The target was UPF0102 protein SAMN05660297_00177, from Bacteria.

Target sequence: MNKKTGNYGEALSKKYLIDKGYFIIATNYRTKVGEIDIIAQKDDIVVFIEVKTRKNSTFGLPRESVNFKKQSTIYIIAQQYIQQKKLKNMSFRFDVIEVLLMRDQIQINHIENAF

Starting nanobody binder, numbered sequentially along the chain: QWQLVESGGGLVQAGGSLRLSCTASGFIFSLLGLGWYRQTAGNEREWVAFITRRGRPNYADSVEGRFTISRDNAKNTVYLQMNSLKPEDTAVYYCAALDRDDRRNTGYFYWGQGTPVTVSS

This is the structural model for those sequences.
């Protein structure tokens, strides 16, 4: 995936989340192990989000899943984040946001509890 | 069919002001998130400002304090008041609408055709 296309998809996902009432805690949260695209919060739920951007792709294809290695990396980073920030009395959730770039519109699909 | 129509662009001297307007039709306007993006030749569109459907604004660092986004749901219109304009604000400005379907956890971004703004030194 093109880096500029991924950055654009992440920026649009951020606006989608803000409009839906989320507070954006961090973007491109990087550690030695890897990166989480977006960390956001709504109420007492902290959400770790992977953004997947697809250009004008063949319609009807199955939703792209987060591979097991990437899921494991995100879990590790999330645990480190929770410990470092000493988060208590919070629920945690792992989401995927799919961004489909089309000619005259862009579709956002927000899959809660994706993994 | 939906429509987003921008107006208010033009030529202005540095330090001046412009007010952009965007009128939307074919949507339930009060349910839209609304924003402004800008683009210079050879570059990707840059986010400028966004106002949620509940009216909470937010801004790119480069324009905060100089630009104000607002909405008038009765007129189906979103505005961008641009003050203290600089030559680097020169771009084509695009209205954007975010139409969410919360039952499906989906959203759609739509774009207008753009209105050019030139800020001369």
């Amino acid at each position: 995936m093109n880096k500029k296309t991924g950055n654009y998809g992440e920026a649009l996902s951020k606006k989608y989340l803000i409009d839906k009432g989320y507070f954006i805690i961090a973007t491109n949260y990087r550690t030695k192990v890897g990166e989480i695209d977006i960390i956001a919060q709504k109420d007492d739920i902290v959400v770790f989000i992977e953004v997947k951007t697809r250009k004008n792709s063949t319609f009807g294809l199955p939703r792209e899943s987060v591979n097991f290695k990437k899921q494991s990396t995100i879990y590790i980073i999330a645990q480190q984040y929770i410990q470092q920030k000493k988060l208590k009395n919070m629920s945690f959730r792992f989401d995927v946001i799919e961004v489909l770039l089309m000619r005259d519109q862009i579709q956002i699909n927000h899959i809660e509890n994706a993994f | 069919q939906w429509q987003l129509v921008e107006s208010g662009g033009g030529l202005v001297q540095a330090g001046g002001s412009l007010r952009l307007s965007c009128t939307a039709s074919g949507f339930i306007f009060s349910l839209l998130g609304l924003g402004w993006y800008r683009q210079t030749a050879g570059n990707e569109r840059e986010w400028v400002a966004f106002i949620t459907r509940r009216g909470r604004p937010n801004y790119a660092d480069s324009v905060e304090g100089r630009f104000t986004i607002s909405r008038d749901n009765a007129k189906n219109t979103v505005y961008l008041q641009m003050n203290s304009l600089k030559p680097e604000d020169t771009a084509v400005y695009y209205c954007a609408a975010l139409d969410r379907d919360d039952r499906r956890n989906t959203g759609y971004f739509y774009w207008g055709q753009g209105t050019p703004v030139t800020v001369s030194s």

All structures and binding effects described here were computed, not measured.

The first round made Gly33Leu/Tyr110Phe in the binder. Gly33, in CDR1, had grazed target Asp19, while Tyr110, in CDR3, had rested against target Gln105 and hydrogen-bonded to it. Predicted affinity stood far below that of the starting design, which remained the running best. The variant had no reliable placement on the target. Leucine may have crowded a space suited to glycine, although the tyrosine hydroxyl was removed at the same time.

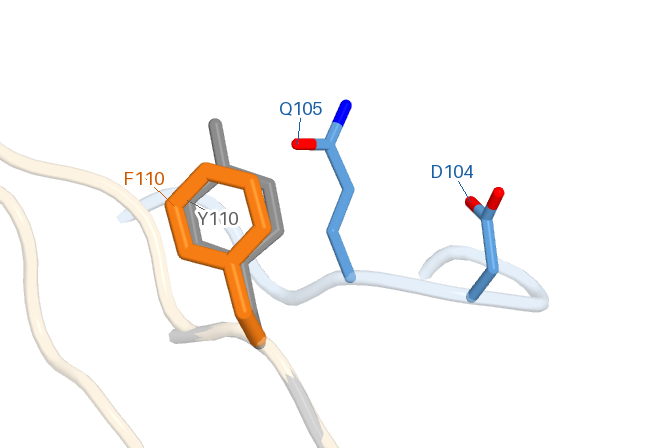
Tyr110Phe overlaid on the starting pose, with the old side chain gray, the new one orange, and target Asp104 and Gln105 blue. These views use one predicted model apiece and draw its polar contacts as dashes; a bond that most other predictions lack is treated as absent in the text.

The second round, Asn105His/Phe109Val, altered CDR3. Asn105 had hydrogen-bonded to target Lys20 and lain against target His110, backbone bonded to backbone. Phe109 had touched target Leu12, Lys15 and Ile108 and paired its backbone with that of target Ile106. Upon these mutations, the complex was predicted to form far less readily, and no clear binding mode emerged. Valine probably covered too little of the nonpolar surface, and histidine may also have fitted poorly.

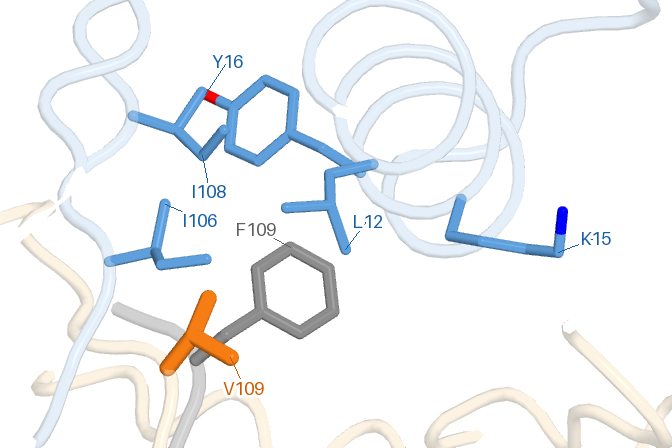
Phe109Val on the starting pose, among target Leu12, Lys15, Tyr16, Ile106 and Ile108.

Phe50Lys/Thr52Tyr followed in CDR2, where Phe50 had leaned on target Lys15 and Asp19, and Thr52 on target Ile18 and Asp19. This variant was expected to bind far worse. Its contacts could not be established, but a positive charge beside target Lys15 and a bulky ring in place of threonine were both plausible liabilities.

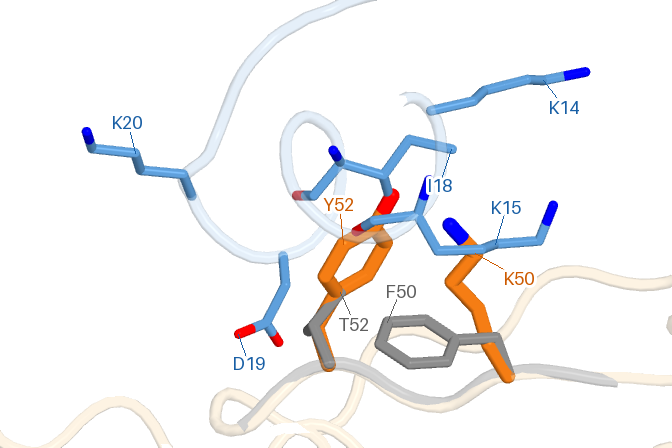
Phe50Lys/Thr52Tyr on the starting pose, facing target Lys15, Ile18 and Asp19.

The fourth round tried Asn105Arg/Phe109Ile, at the two residues whose backbones had paired with target His110 and Ile106. Computed affinity fell far below that of the running best, with no dependable structure for the complex. Arginine may have been repelled by target Lys20, and isoleucine, though hydrophobic, lacked the flat face of a ring.

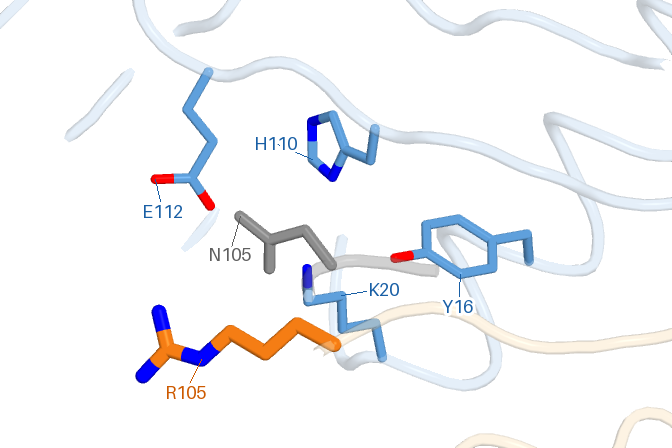
Asn105Arg on the starting pose, near target Tyr16, Lys20, His110 and Glu112.

Gly33Ser/Arg54Glu changed the glycine beside target Asp19 and a CDR2 arginine that had made no persistent contact. Upon this change, the modelled complex formed far less readily, and its geometry was uncertain. Even serine may have been too large at binder position 33, or the charge reversal may have disfavored an approach to the target's aspartate.

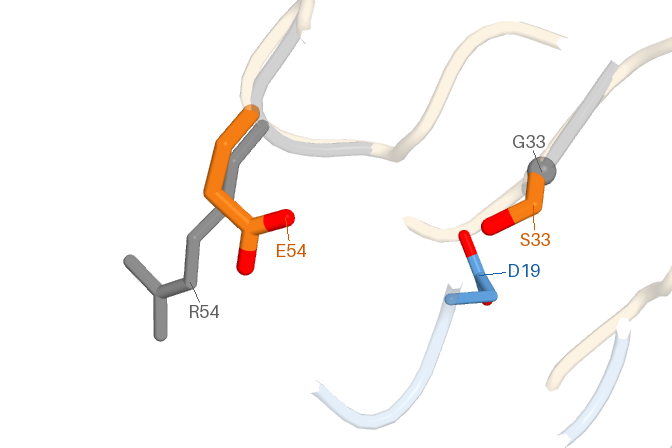
Gly33Ser/Arg54Glu on the starting pose, with target Asp19.

The sixth round introduced Leu98Phe/Tyr108Gln into CDR3. Leu98 had nestled against target Tyr16 and Asp19, and Tyr108 had lain along target Gln107 with a hydrogen bond to it. The variant was predicted to bind far worse and could not be positioned with confidence. A rigid ring may not have fitted the leucine's space, while glutamine gave up a broad packing surface.

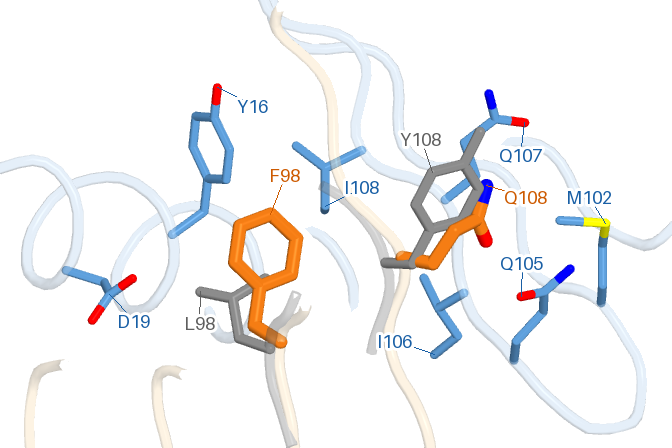
Leu98Phe/Tyr108Gln on the starting pose, beside target Tyr16, Asp19 and Gln107.

Gly33Ala/Arg100Lys involved two neighbors of target Asp19. Gly33 had only brushed it, whereas Arg100, in CDR3, had formed a salt bridge with it and also touched target Tyr16 and Lys20. Predicted affinity lay far below that of the running best, and no trustworthy arrangement was found. Lysine kept the charge, so the likelier causes were the loss of arginine's flat guanidinium group, the methyl added by alanine, or both.

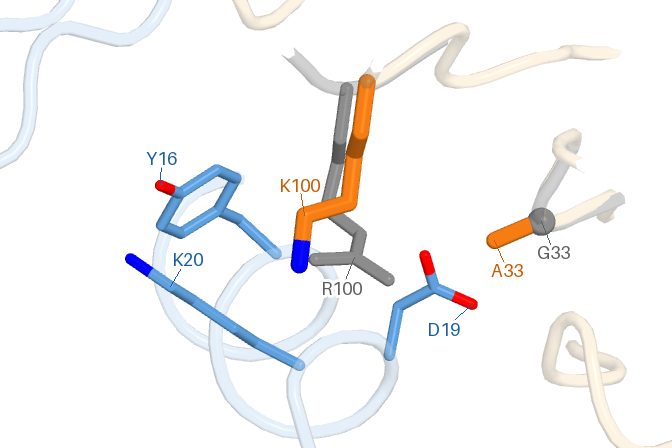
Gly33Ala/Arg100Lys on the starting pose, around target Tyr16, Asp19 and Lys20.

The eighth round made Thr106Leu/Gly107Thr where CDR3 ran alongside a target strand. Thr106 had touched target Asn109, and Gly107 had shared a backbone hydrogen bond with target Ile108. Upon these mutations, the complex was computed to form far less readily, without a settled orientation. A branched side chain replacing glycine could have disturbed the strand pairing, and leucine offered the target's asparagine no polar partner.

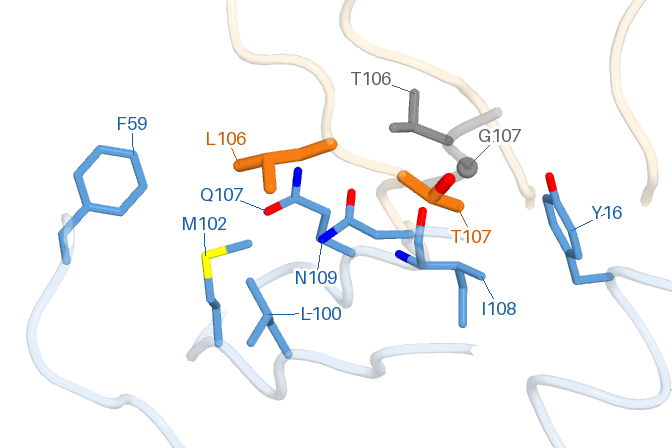
Thr106Leu/Gly107Thr on the starting pose, along target Gln107, Ile108 and Asn109.

Asn58Lys/Leu98Trp replaced a CDR2 asparagine that had scarcely reached target Ile18, together with the leucine lying on target Tyr16 and Asp19. The variant was expected to bind far worse, and its interface remained undefined. Like phenylalanine before it, tryptophan may have overfilled binder position 98, although an effect of the lysine could not be excluded.

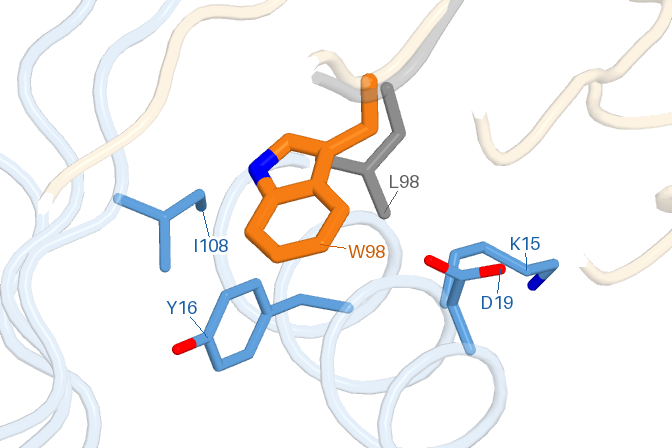
Leu98Trp on the starting pose, among target Lys15, Tyr16, Asp19 and Ile108.

The tenth round tested Thr52His/Tyr110Gly. The threonine had sat against target Ile18 and Asp19, and the tyrosine had bonded to target Gln105. Modelled affinity stood far below that of the running best, with no credible placement. Histidine was possibly too bulky so near the target helix, while glycine may have loosened the end of CDR3.

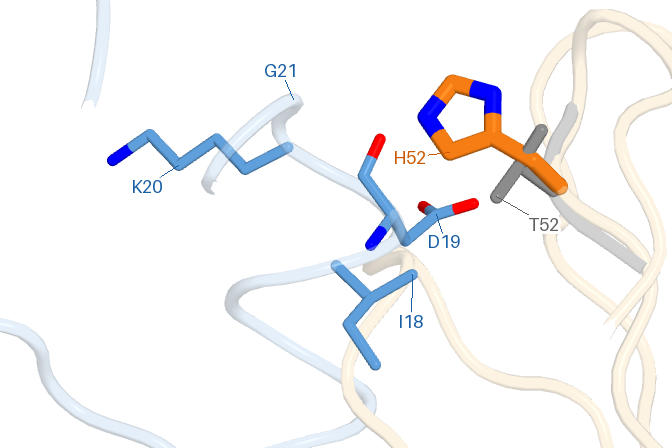
Thr52His on the starting pose, next to target Ile18, Asp19, Lys20 and Gly21.

Thr106Gln/Tyr108Phe altered two side chains facing the target strand. Thr106 had touched target Asn109, and Tyr108 had both packed against target Gln107 and hydrogen-bonded to it. Upon these mutations, the complex was predicted to form more readily, and the variant became the running best. Binder Gln106 now hydrogen-bonded to target Asn109, while Phe108 kept the packing without the bond. Glutamine's longer reach probably helped and the hydroxyl appeared dispensable, but neither mutation was tested alone.

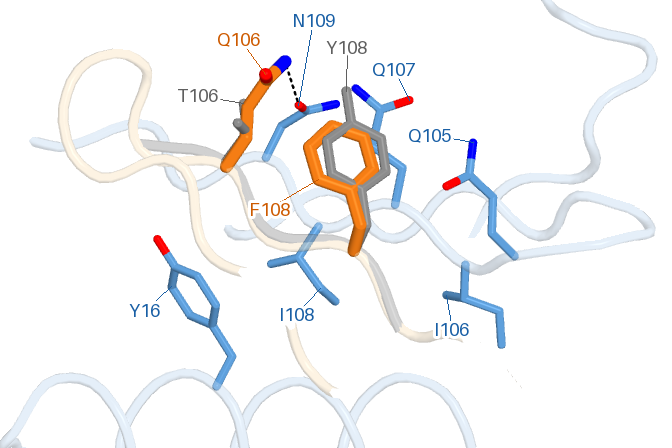
Thr106Gln/Tyr108Phe with target Gln107, Ile108 and Asn109.

The twelfth round added Leu98Arg/Asn105Gln to that design. Leu98 had contacted target Tyr16 and Asp19, and Asn105 had bonded to target Lys20 and His110. The variant was computed to bind far worse, gave no reliable complex and was set aside. Despite the nearby aspartate, arginine may have been too long for the leucine's site, and glutamine's extra methylene may have carried the amide past its partner.

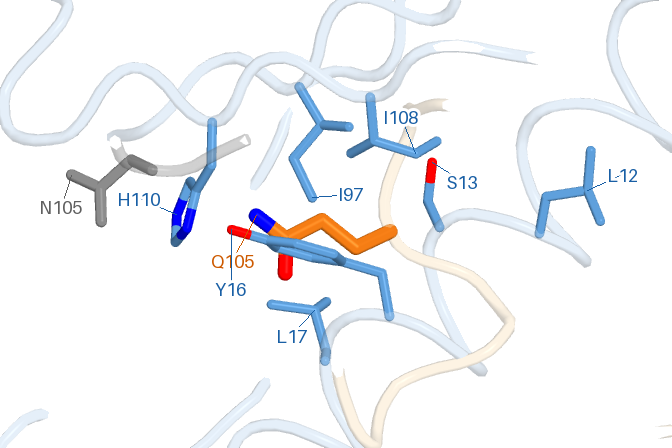
Asn105Gln overlaid on the running best's pose, near target Tyr16, Ile108 and His110.

Gly33Asn/Phe50Ile changed the glycine bordering target Asp19 and the ring that had covered target Lys15 and Asp19. Predicted affinity dropped far below that of the running best, and new contacts could not be assigned. Crowding at binder position 33 was again a possible cause, as was the loss of an aromatic face against the target's lysine.

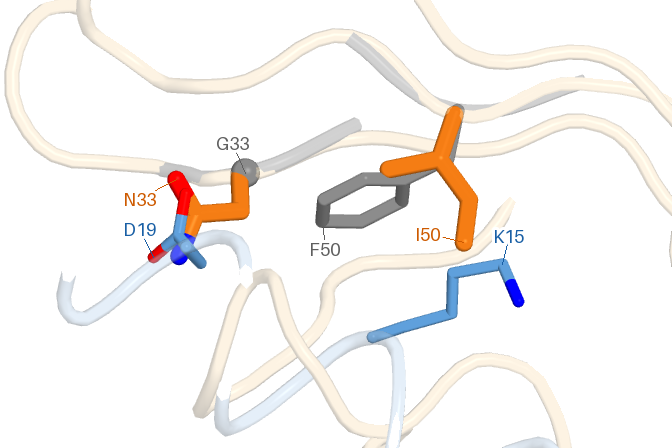
Gly33Asn/Phe50Ile on the running best's pose, with target Lys15 and Asp19.

The fourteenth round made Arg53Asn/Asn105Lys. Arg53, in CDR2, had hydrogen-bonded through its backbone to target Asp19, while Asn105 had engaged target Lys20 and His110. Upon this change, the modelled complex formed far less readily and had no well-defined geometry. Electrostatics offered one explanation, since a positive charge was removed near the target's aspartate and another was placed near its lysine.

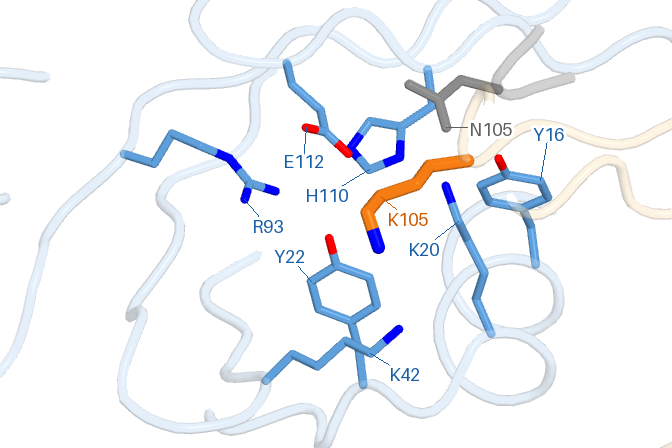
Asn105Lys on the running best's pose, among target Tyr16, Lys20, His110 and Glu112.

Asn105Thr/Gln106Leu replaced the same asparagine and the adjacent glutamine, which had bonded to target Asn109. The variant was expected to bind far worse, and its position on the target was unresolved. Both side-chain amides were gone, which probably cost hydrogen bonds along this polar stretch.

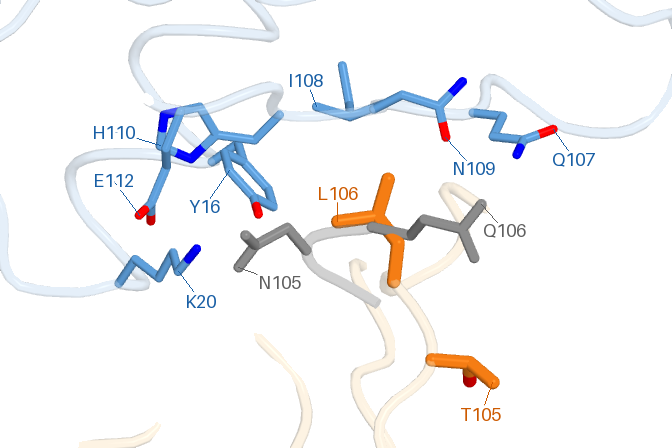
Asn105Thr/Gln106Leu on the running best's pose, beside target Lys20, Asn109 and His110.

The sixteenth round combined Gly33Ala/Phe109Tyr. Gly33 had lain at the edge of target Asp19, while Phe109 had rested on target Leu12 and Ile108, its backbone bonded to target Ile106. Computed affinity stood far below that of the running best, with no convincing binding mode. Either the added methyl or the added hydroxyl could have been responsible, though every earlier replacement of Gly33 had also accompanied a large loss.

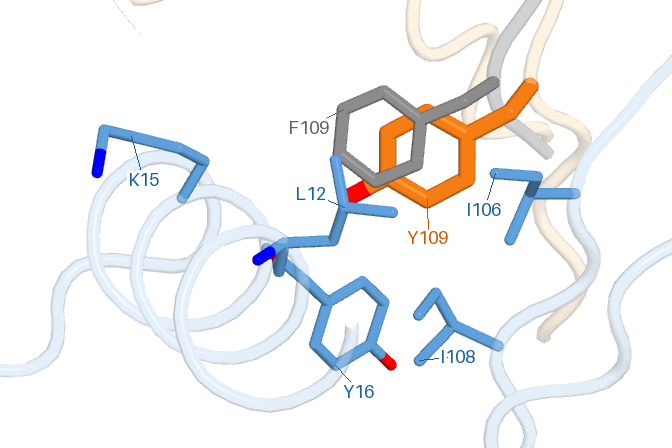
Phe109Tyr on the running best's pose, with target Leu12, Lys15, Tyr16, Ile106 and Ile108.

Asp99Glu/Phe109Tyr again changed the ring on target Leu12 and Ile108, this time with a CDR3 aspartate that had no lasting target contact. Upon these mutations, the complex was predicted to form more readily, and both were carried forward into the running best. Binder Tyr109 kept the old contacts and added hydrogen bonds to the backbone of target Leu12 and Tyr16. Binder Glu99 made no steady contact, and binder Tyr110 lost its hold on target Gln105. The new hydroxyl plausibly anchored the ring to the helix, although an indirect contribution from Glu99 remained possible. The result also pointed to Gly33Ala as the likely liability in the preceding round.

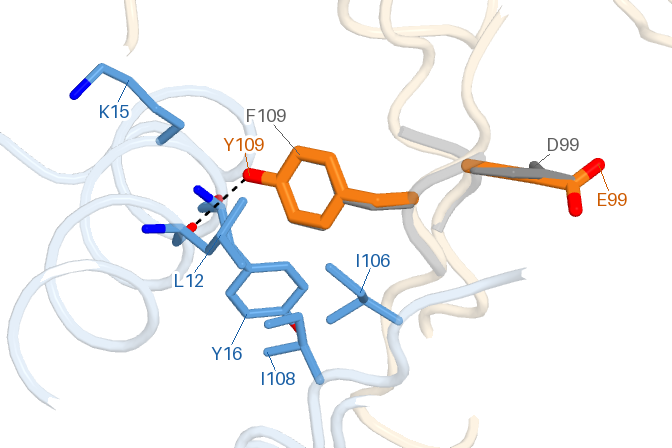
Asp99Glu/Phe109Tyr with target Leu12, Lys15, Tyr16, Ile106 and Ile108.

The eighteenth round tried Arg100His/Asp102Gln in CDR3. Arg100 had lain across target Tyr16, Asp19 and Lys20, forming a salt bridge with Asp19 and a hydrogen bond to its backbone. Asp102 had only skimmed target Lys20. The variant was predicted to bind worse and was not kept. His100 touched the same residues and hydrogen-bonded to target Asp19, but made no salt bridge, and Gln102 had no stable contact. The missing charge pair probably mattered, even though binder Arg53 gained a bond to the backbone of that aspartate.

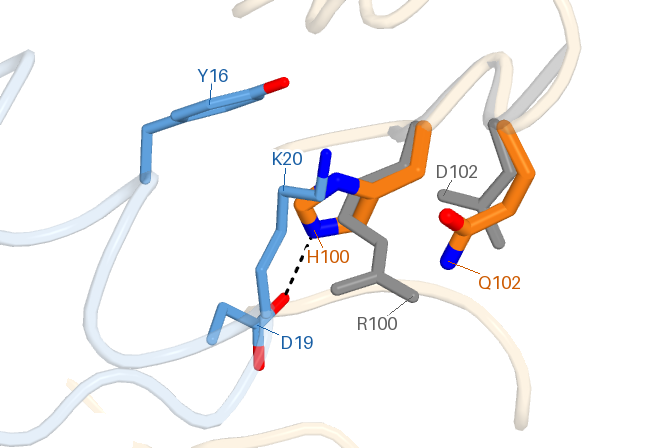
Arg100His/Asp102Gln with target Tyr16, Asp19 and Lys20.

Thr52Asn/Gln106Trp replaced the threonine resting on target Ile18 and the glutamine bonded to target Asn109. Predicted affinity stood far below that of the running best, and the variant could not be placed reliably. Asparagine may have suited the nonpolar isoleucine less well, while tryptophan put a large ring where a flexible amide had found a partner.

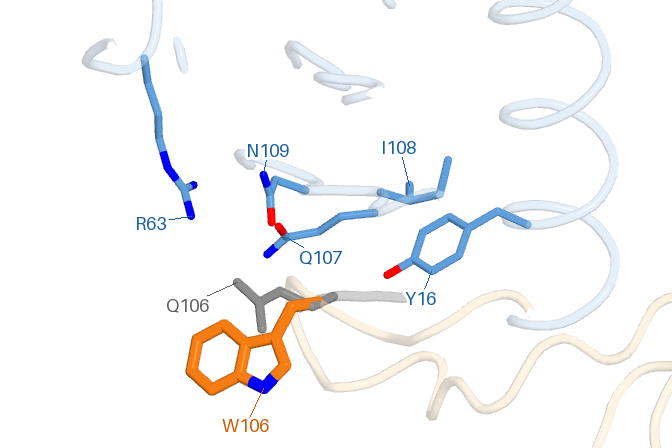
Gln106Trp on the running best's pose, near target Arg63, Gln107, Ile108 and Asn109.

The best design overall was Asp99Glu/Thr106Gln/Tyr108Phe/Phe109Tyr. It was predicted to bind far better than the starting nanobody, and its interface was modelled with moderate confidence.

Final sequence: QWQLVESGGGLVQAGGSLRLSCTASGFIFSLLGLGWYRQTAGNEREWVAFITRRGRPNYADSVEGRFTISRDNAKNTVYLQMNSLKPEDTAVYYCAALERDDRRNQGFYYWGQGTPVTVSS

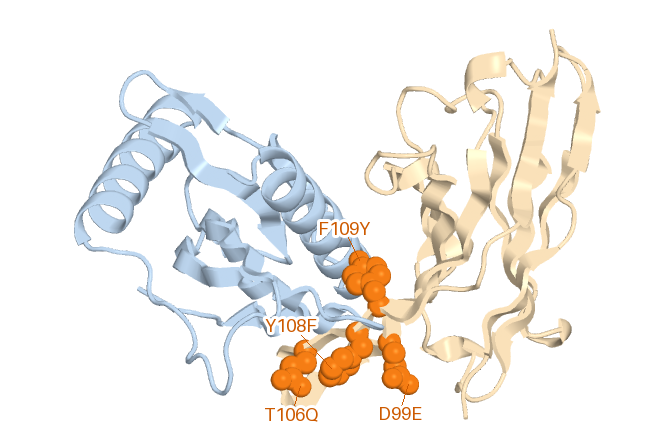
The whole final complex, with the target pale blue, the binder pale orange and the side chains that differ from the start as orange spheres.

The predictions favored a binder whose CDR3 paired with the target strand from Ile106 to His110 while also gripping the neighboring helix. Binder Asn105, Gly107 and Tyr109 supplied the backbone pairing. In the final design, Asn105 also bonded to target Lys20 and Glu112, and Tyr109 combined aromatic packing with bonds to the helix backbone. Between them, the preferred side chains were a long amide at binder position 106, facing target Asn109, and an aromatic ring at 108, facing target Gln107.

Around target Asp19, the predictions favored positive charge, with binder Arg100 and Arg53 both forming salt bridges. Packing against the helix came from an aromatic ring at binder position 50, a compact threonine at 52 and a leucine at 98. The binder's framework residues Tyr37, Glu44, Trp47 and Trp111 completed the interface but were never varied.

The predictions disfavored variants with any of the side chains tried in place of binder Gly33 or Gly107, bulkier residues at 52 or 98, a substitute for Asn105, a hydrophobic residue at 106, or no ring at 50, 108 or 109. Because the mutations came in pairs, these cautions were best supported where losses recurred with different partners, above all at Gly33 and Asn105.